Researcher: The target is a DUF1307 domain-containing protein from Breznakia: MKKTIIGLLLCLILVGCSGSSNKTVCTFSKGSDSYEITITEDREKIGHVNYTITSVDEQYKDLKEDDVKSFETLMQQQVDGKKGIEIEVDAKDDALSITFKLDIQKLDTIPDVLLNSGKSLDELKVMTVKDFKKTLENEGATCK

The starting binder is a nanobody: EVQLVESGGGLVQAGGSLRLSCVASGITVEDSYLAWYRQPPGNERDWVATIYGDSTKYADSVKGRFTVSRDNAKNTLYLQMNSLEPEDTATYYCWDFFYDIWGQGTLVTVSS

A model of the two together, with the target as the first chain:
Amino acid sequence: MKKTIIGLLLCLILVGCSGSSNKTVCTFSKGSDSYEITITEDREKIGHVNYTITSVDEQYKDLKEDDVKSFETLMQQQVDGKKGIEIEVDAKDDALSITFKLDIQKLDTIPDVLLNSGKSLDELKVMTVKDFKKTLENEGATCK
Amino acid sequence: EVQLVESGGGLVQAGGSLRLSCVASGITVEDSYLAWYRQPPGNERDWVATIYGDSTKYADSVKGRFTVSRDNAKNTLYLQMNSLEPEDTATYYCWDFFYDIWGQGTLVTVSS
């Protein structure tokens, strides 16, 4: 199981329905890593997922803006040519945050952060947010 | 499959030098974020050095003594360790950020 990019099962909402909030936020921690997964619903299916991994390590102390930008570029290169995936990197103090911004309905490949799901791409695109939330809670996440 | 294999560890006298190697497969070291860590006997794993793109970074305890580098043609990461001290005794691991994959480690013992 890959530690830096968590292989959480599955993968969550959106498209302007009634304008009510349909955002689910799940958090959990594993070692020195923390995870925040924001799921937006699209008609009960998963629309967008923002999957943020924050790691604390001495190597991330005092990163300059140019270093963060270079790392973000290197990360983005790993997904070049893949649809529905955008990566943002941020650093503060000794923490490095990597956000995978996933448009589930536009995906043409399964992102690394979702590889451990065992789900096909077609399955991810029809899965309900309820089932995704339940999967995360069963693995120790707190969702609201 | 991504795999990292360290070598080059051994017994060395204080003040000596040693070069560790980490051969990678399944990734290209030139395009990777790679680091060396070390685990002293009975202690937690400590960060040593990192290389990605044209950037290198070092823990304060090894600055000026250790140099991380790579040979892209051999797909290999190196750690040149100079002016070794007994406190440098540890199992040294290479690590790939993107896959969170560790090698098996190579033991360095620095005698006084």
């Amino acid at each position: 199981m890959k530690k830096t990019i968590i292989g959480l099962l599955l993968c969550l909402i959106l498209v302007g329905c009634s304008g009510s909030s349909n955002k689910t936020v799940c958090t959990f921690s594993k070692g020195s890593d923390s995870y925040e997964i924001t799921i937006t619903e699209d008609r009960e299916k998963i629309g967008h997922v923002n999957y943020t991994i924050t790691s604390v390590d001495e190597q991330y102390k005092d990163l300059k803006e140019d270093d963060v930008k270079s790392f973000e570029t290197l990360m983005q290169q790993q997904v070049d040519g893949k649809k529905g995936i955008e990566i943002e990197v941020d650093a503060k103090d000794d923490a490095l945050s990597i956000t995978f911004k996933l448009d589930i309905q536009k995906l043409d490949t399964i992102p690394d952060v979702l590889l451990n799901s065992g789900k096909s791409l077609d399955e991810l695109k029809v899965m309900t947010v309820k089932d995704f939330k339940k999967t995360l809670e069963n693995e120790g996440a707190t969702c609201k | 499959e991504v795999q990292l294999v360290e070598s080059g560890g051994g017994l060395v006298q204080a003040g000596g030098s040693l070069r560790l190697s980490c051969v990678a497969s399944g990734i290209t070291v030139e395009d990777s974020y790679l680091a060396w860590y070390r685990q002293p006997p009975g202690n937690e794993r400590d960060w040593v050095a990192t290389i990605y793109g044209d950037s290198t970074k070092y823990a304060d305890s090894v600055k000026g003594r250790f140099t991380v580098s790579r040979d892209n043609a051999k797909n290999t990461l190196y750690l040149q360790m100079n002016s070794l001290e007994p406190e440098d005794t540890a199992t040294y691991y290479c690590w790939d950020f993107f896959y969170d994959i560790w090698g098996q480690g190579t033991l360095v013992t620095v005698s006084s």

Numbering runs sequentially along each chain, without an antibody scheme. Where do they meet?

Modeller: These structures and outcomes are all computed predictions, with no binding measurements behind them. The site is mostly helical. The binder's Phe97 and Phe98, in CDR3, cover a hydrophobic patch formed by target Phe71, Leu74, Met75, Leu96 and Ile98. Nearby, binder Tyr33, Tyr37 and Thr50 hydrogen bond to target Gln59.

Researcher: D100I replaces a CDR3 aspartate that has no lasting contact with the target. Is this variant's predicted binding stronger or weaker?

Modeller: Much weaker, so Asp100 stays. The variant cannot be placed on the target with any confidence, and the contacts don't explain why. Perhaps the aspartate helps CDR3 hold its shape.

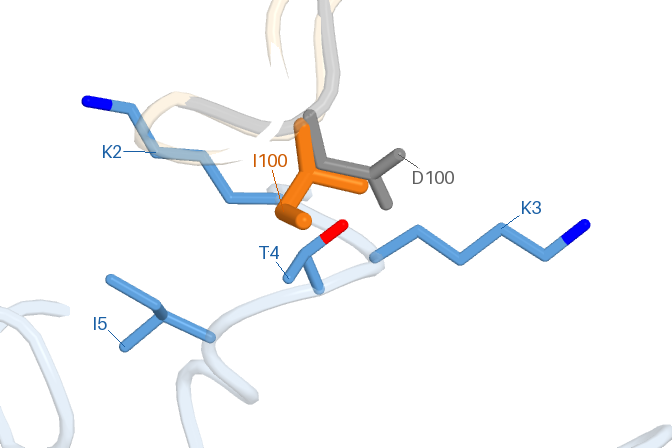
D100I laid onto the parent's pose near target Lys2, Lys3, Thr4 and Ile5, with the old side chain gray, the new one orange and target residues blue. Throughout, dashed lines are the polar contacts of just the one model drawn; some don't hold up in repeat predictions, and the text doesn't count them.

Researcher: The binder's Ser55, in CDR2, just grazes target Asp67. Which direction does binding move with S55K?

Modeller: Sharply upward in the prediction, and this variant becomes the parent sequence. Lys55 forms salt bridges with target Asp66 and Asp67 and lies against Asp67 and Ser70. Binder Tyr52 and Lys57 also gain hydrogen bonds to the target backbone, at Asp67 and Gln59 respectively. A long, positive side chain probably reaches an acidic pair that serine cannot exploit.

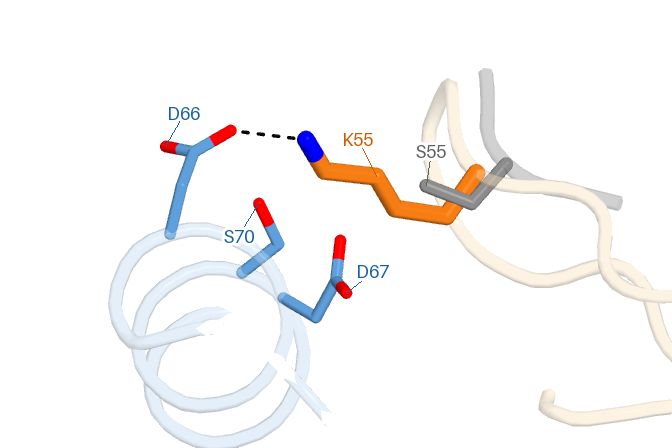
S55K with target Asp66, Asp67 and Ser70.

Researcher: Tyr99 in CDR3 makes no consistent target contact. If the parent sequence acquires Y99Q, which way would binding move?

Modeller: Probably nowhere; the prediction stays flat, and Tyr99 remains. Glutamine finds no stable partner either, which may be why the replacement matters little. Binder Tyr52 picks up a contact with target Leu74, without evident benefit.

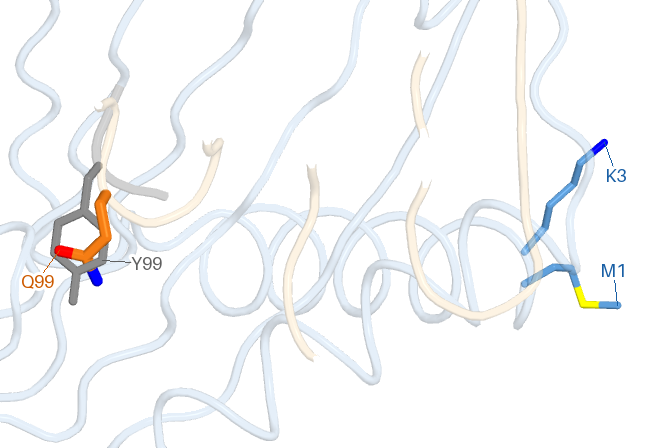
Y99Q with target Met1 and Lys3.

Researcher: Tyr33 in CDR1 hydrogen bonds to target Gln59 and rests against it and Phe71. True or false: Y33I would cost some binding.

Modeller: False; predicted binding improves, and Ile33 joins the parent sequence. It gives up target Gln59 and nestles against Phe71, Leu74 and Met75. A compact, branched hydrocarbon seems to suit that nonpolar helix face well enough to outweigh the lost hydrogen bond. CDR2 adjusts too: Tyr52 now bonds to the side chain of target Asp67 instead of its backbone, while Lys55 trades its packing for a hydrogen bond to the backbone of target Asp66.

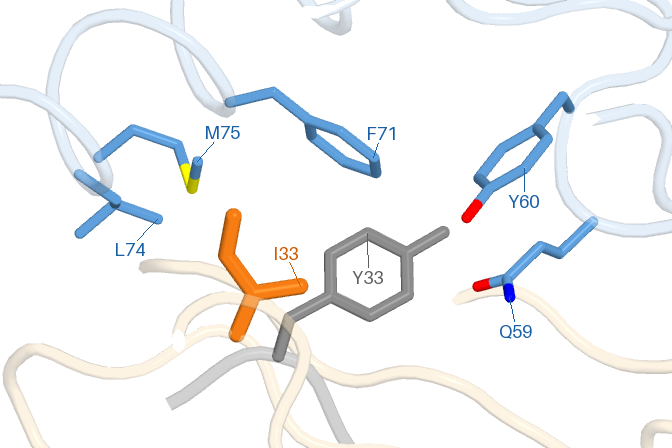
Y33I with target Gln59, Tyr60, Phe71, Leu74 and Met75.

Researcher: Besides that hydrogen bond, binder Tyr52 lays its ring against target Asp67, Ser70 and Phe71. In your opinion, does Y52F push affinity up or down?

Modeller: Neither direction, it seems from the prediction, so tyrosine stays. Phenylalanine keeps the ring contacts but loses the hydrogen bond, and binder Lys55 loses its backbone bond to target Asp66. The hydroxyl appears dispensable.

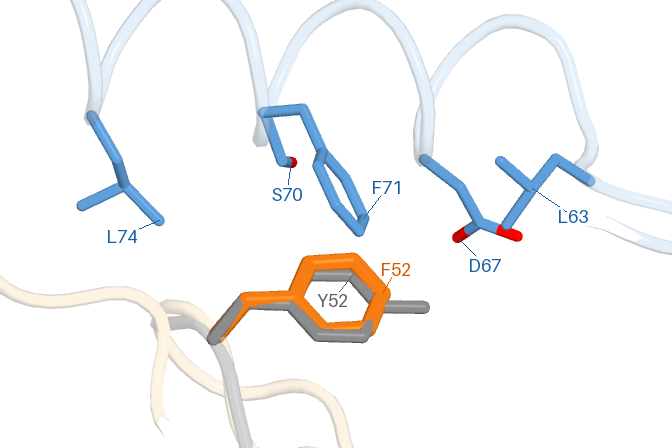
Y52F with target Leu63, Asp67, Ser70, Phe71 and Leu74.

Researcher: Lys57 in CDR2 hydrogen bonds to the target backbone at Gln59 and Lys61 and touches Leu63. Should I prioritize K57R when choosing binders to make?

Modeller: There's no particular reason to; expected binding is about unchanged, and Lys57 is kept. Arginine makes the same contacts, suggesting that either long hydrogen bond donor serves.

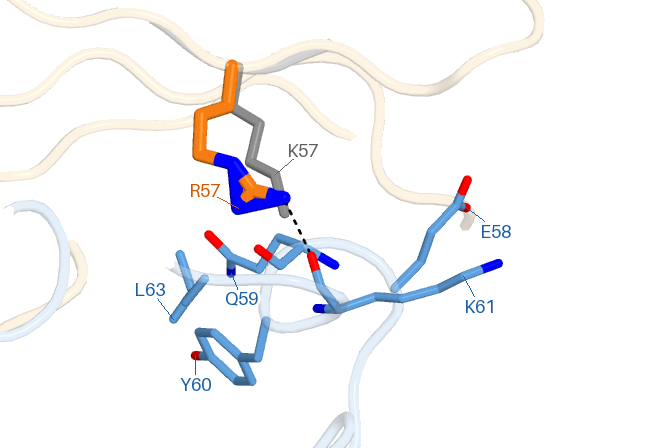
K57R with target Gln59, Lys61 and Leu63.

Researcher: I33W replaces the binder isoleucine that sits against target Phe71, Leu74 and Met75. Pick the word for this variant's binding: stronger or weaker?

Modeller: Weaker, by a large predicted margin, so Ile33 stays. Tryptophan hydrogen bonds to target Gln59 and touches Tyr60, Leu63 and Phe71, leaving Leu74 and Met75. Binder Tyr52 loses its packing against target Ser70 and Phe71, and binder Asp31 loses its backbone hydrogen bond to target Gln78. The bulky ring probably unseats its neighbours.

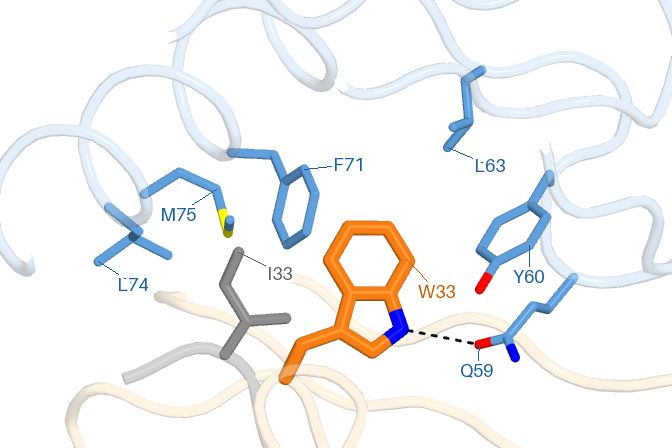
I33W with target Gln59, Tyr60, Leu63, Phe71, Leu74 and Met75.

Researcher: Binder Lys55 pairs with target Asp66 and Asp67 and bonds to the Asp66 backbone. Which direction does binding move with K55R?

Modeller: Nowhere; modelled binding stays level, and lysine remains. Arginine keeps the salt bridge to target Asp67 and leans against Asp66. Positive charge here seems to matter more than the exact geometry.

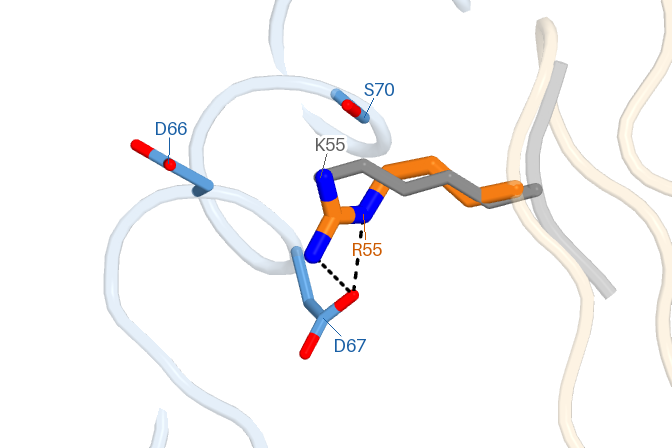
K55R with target Asp66, Asp67 and Ser70.

Researcher: Suppose the parent sequence acquires K55S, restoring serine where lysine engages those target aspartates. Where would binding go?

Modeller: Downward, the prediction says, so Lys55 is retained. Serine has no persistent hold on the target, and binder Ile33 loses touch with target Met75. This supports the idea that the charge pairing contributes.

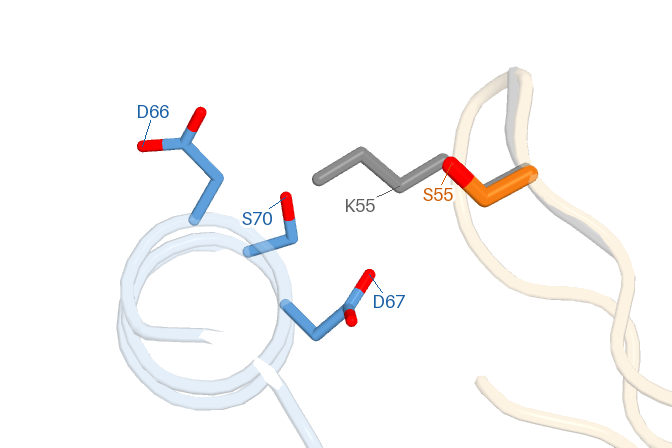
K55S with target Asp66, Asp67 and Ser70.

Researcher: In the parent sequence, Phe97 of CDR3 contacts target Tyr60, Phe71, Met75, Leu96 and Ile98. True or false: F97M would cost the binder some binding.

Modeller: False; it is predicted to gain, and Met97 is carried forward. Methionine touches the same target residues except Phe71, so the contacts alone don't explain the improvement. Its flexible chain may fit this hydrophobic pocket more comfortably than a rigid ring.

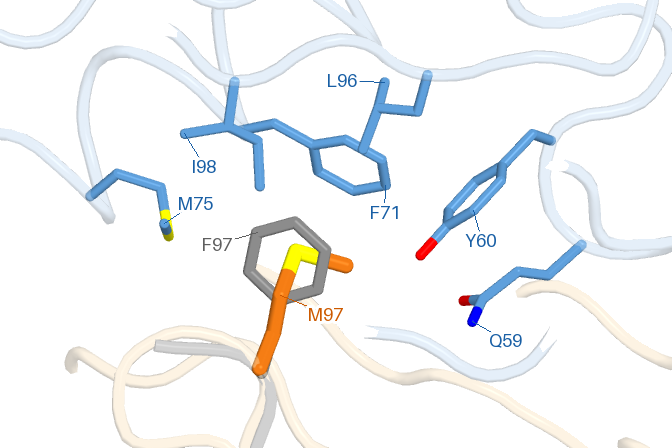
F97M with target Tyr60, Phe71, Met75, Leu96 and Ile98.

Researcher: Binder Tyr52 still bonds to target Asp67 and lies along Asp67, Ser70 and Phe71. I'd welcome your view on whether Y52Q pushes affinity up or down.

Modeller: Down, and steeply, in the prediction. Tyr52 stays. Glutamine hydrogen bonds to target Ser70 and still touches Phe71, but loses Asp67. A new polar bond apparently cannot substitute for the ring's broad packing surface.

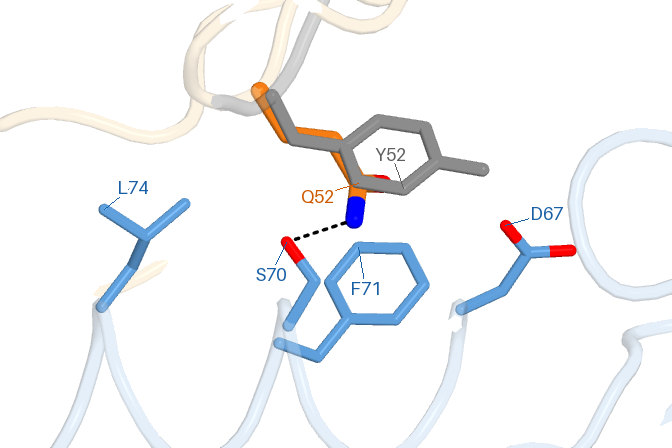
Y52Q with target Asp67, Ser70, Phe71 and Leu74.

Researcher: Ala59 in CDR2 only brushes target Glu58. Does A59G deserve priority?

Modeller: Not especially; computed binding is about the same, and alanine is kept. Glycine's contact with target Glu58 is equally marginal, so the methyl group probably contributes little.

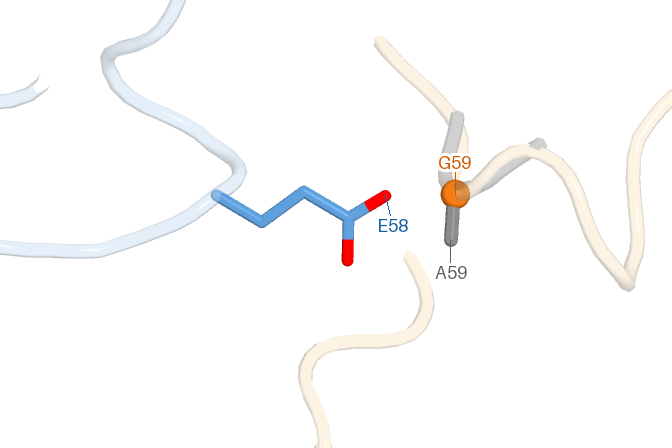
A59G with target Glu58.

Researcher: Take Y52F with Met97 now in the parent sequence, and the binder's tyrosine still contacting target Asp67, Ser70 and Phe71. Stronger or weaker?

Modeller: Neither; predicted binding is about equal, and Tyr52 remains. Phenylalanine again preserves the packing without the hydrogen bond to target Asp67. Set beside the glutamine variant, this points to the aromatic ring as the useful part.

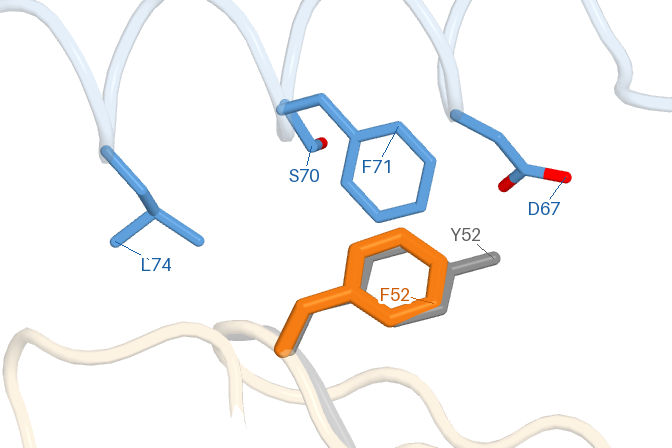
Y52F with target Asp67, Ser70, Phe71 and Leu74.

Researcher: I33F puts phenylalanine where the binder's isoleucine meets target Phe71, Leu74 and Met75. Which way does binding move?

Modeller: Far downward, as modelled, so Ile33 is retained. Phenylalanine touches target Gln59 and Phe71 but misses Leu74 and Met75, although binder Tyr52 picks up target Leu74. Tyrosine, tryptophan and phenylalanine all reach toward target Gln59 and all fare worse than isoleucine, suggesting that shape matters here beyond hydrophobicity.

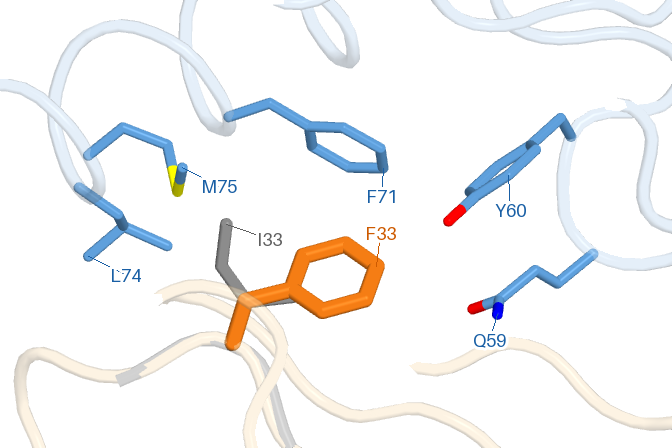
I33F with target Gln59, Tyr60, Phe71, Leu74 and Met75.

Researcher: Phe98 in CDR3 rests on target Met75, Gln78 and Val79. If the parent sequence acquires F98W, which direction would binding move?

Modeller: Probably nowhere; the prediction is flat, and Phe98 stays. Tryptophan keeps those contacts, reaches target Ile87 and Phe100, and hydrogen bonds to target Asp112. Elsewhere, binder Asp60 no longer sits close to the like charge of target Glu58, but binder Met97 loses target Ile98. Gains and losses may cancel, though the contacts don't settle it.

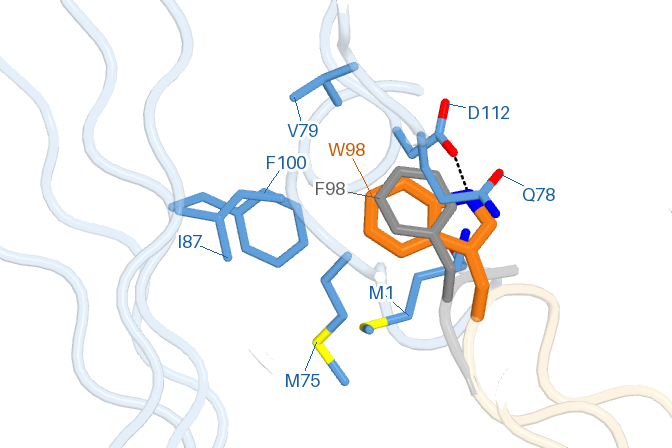
F98W with target Met75, Gln78, Val79, Ile87, Phe100 and Asp112.

Researcher: Which design comes out best overall?

Modeller: The one carrying S55K, Y33I and F97M. Its predicted binding is far better than the starting nanobody's, and its interface is modelled with confidence. Its sequence is: EVQLVESGGGLVQAGGSLRLSCVASGITVEDSILAWYRQPPGNERDWVATIYGDKTKYADSVKGRFTVSRDNAKNTLYLQMNSLEPEDTATYYCWDMFYDIWGQGTLVTVSS

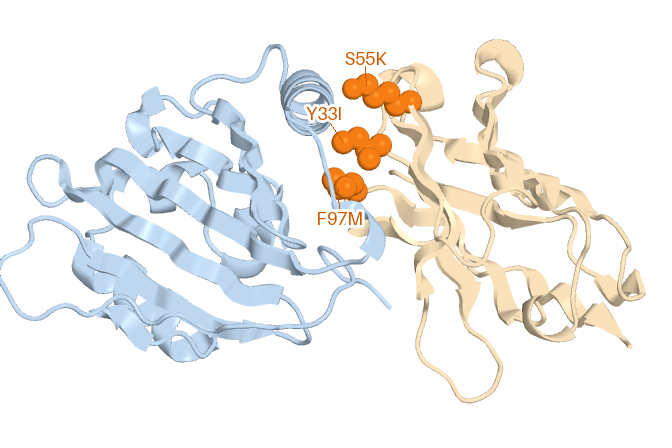
The whole final complex, with the target pale blue, the binder pale orange and the side chains changed by Y33I, S55K and F97M as orange spheres.

Researcher: So what does this target want from a binder?

Modeller: The predictions favor well-fitted hydrophobic side chains with a positive charge alongside. On the binder, that means isoleucine at 33 against target Phe71, Leu74 and Met75, and methionine at 97 among target Tyr60, Met75, Leu96 and Ile98. Binder position 55 does best with lysine or arginine facing target Asp66 and Asp67, and position 52 with tyrosine or phenylalanine along the helix. Lysine and arginine both serve at 57, as do phenylalanine and tryptophan at 98. Binder Tyr37, Trp47 and Thr50 hold the region around target Gln59, though no variant tests them.

The predictions argue against aromatic rings at binder position 33, glutamine in place of the ring at 52, and serine in place of the charge at 55. They also disfavor isoleucine in place of binder Asp100, even though that aspartate has no lasting contact with the target.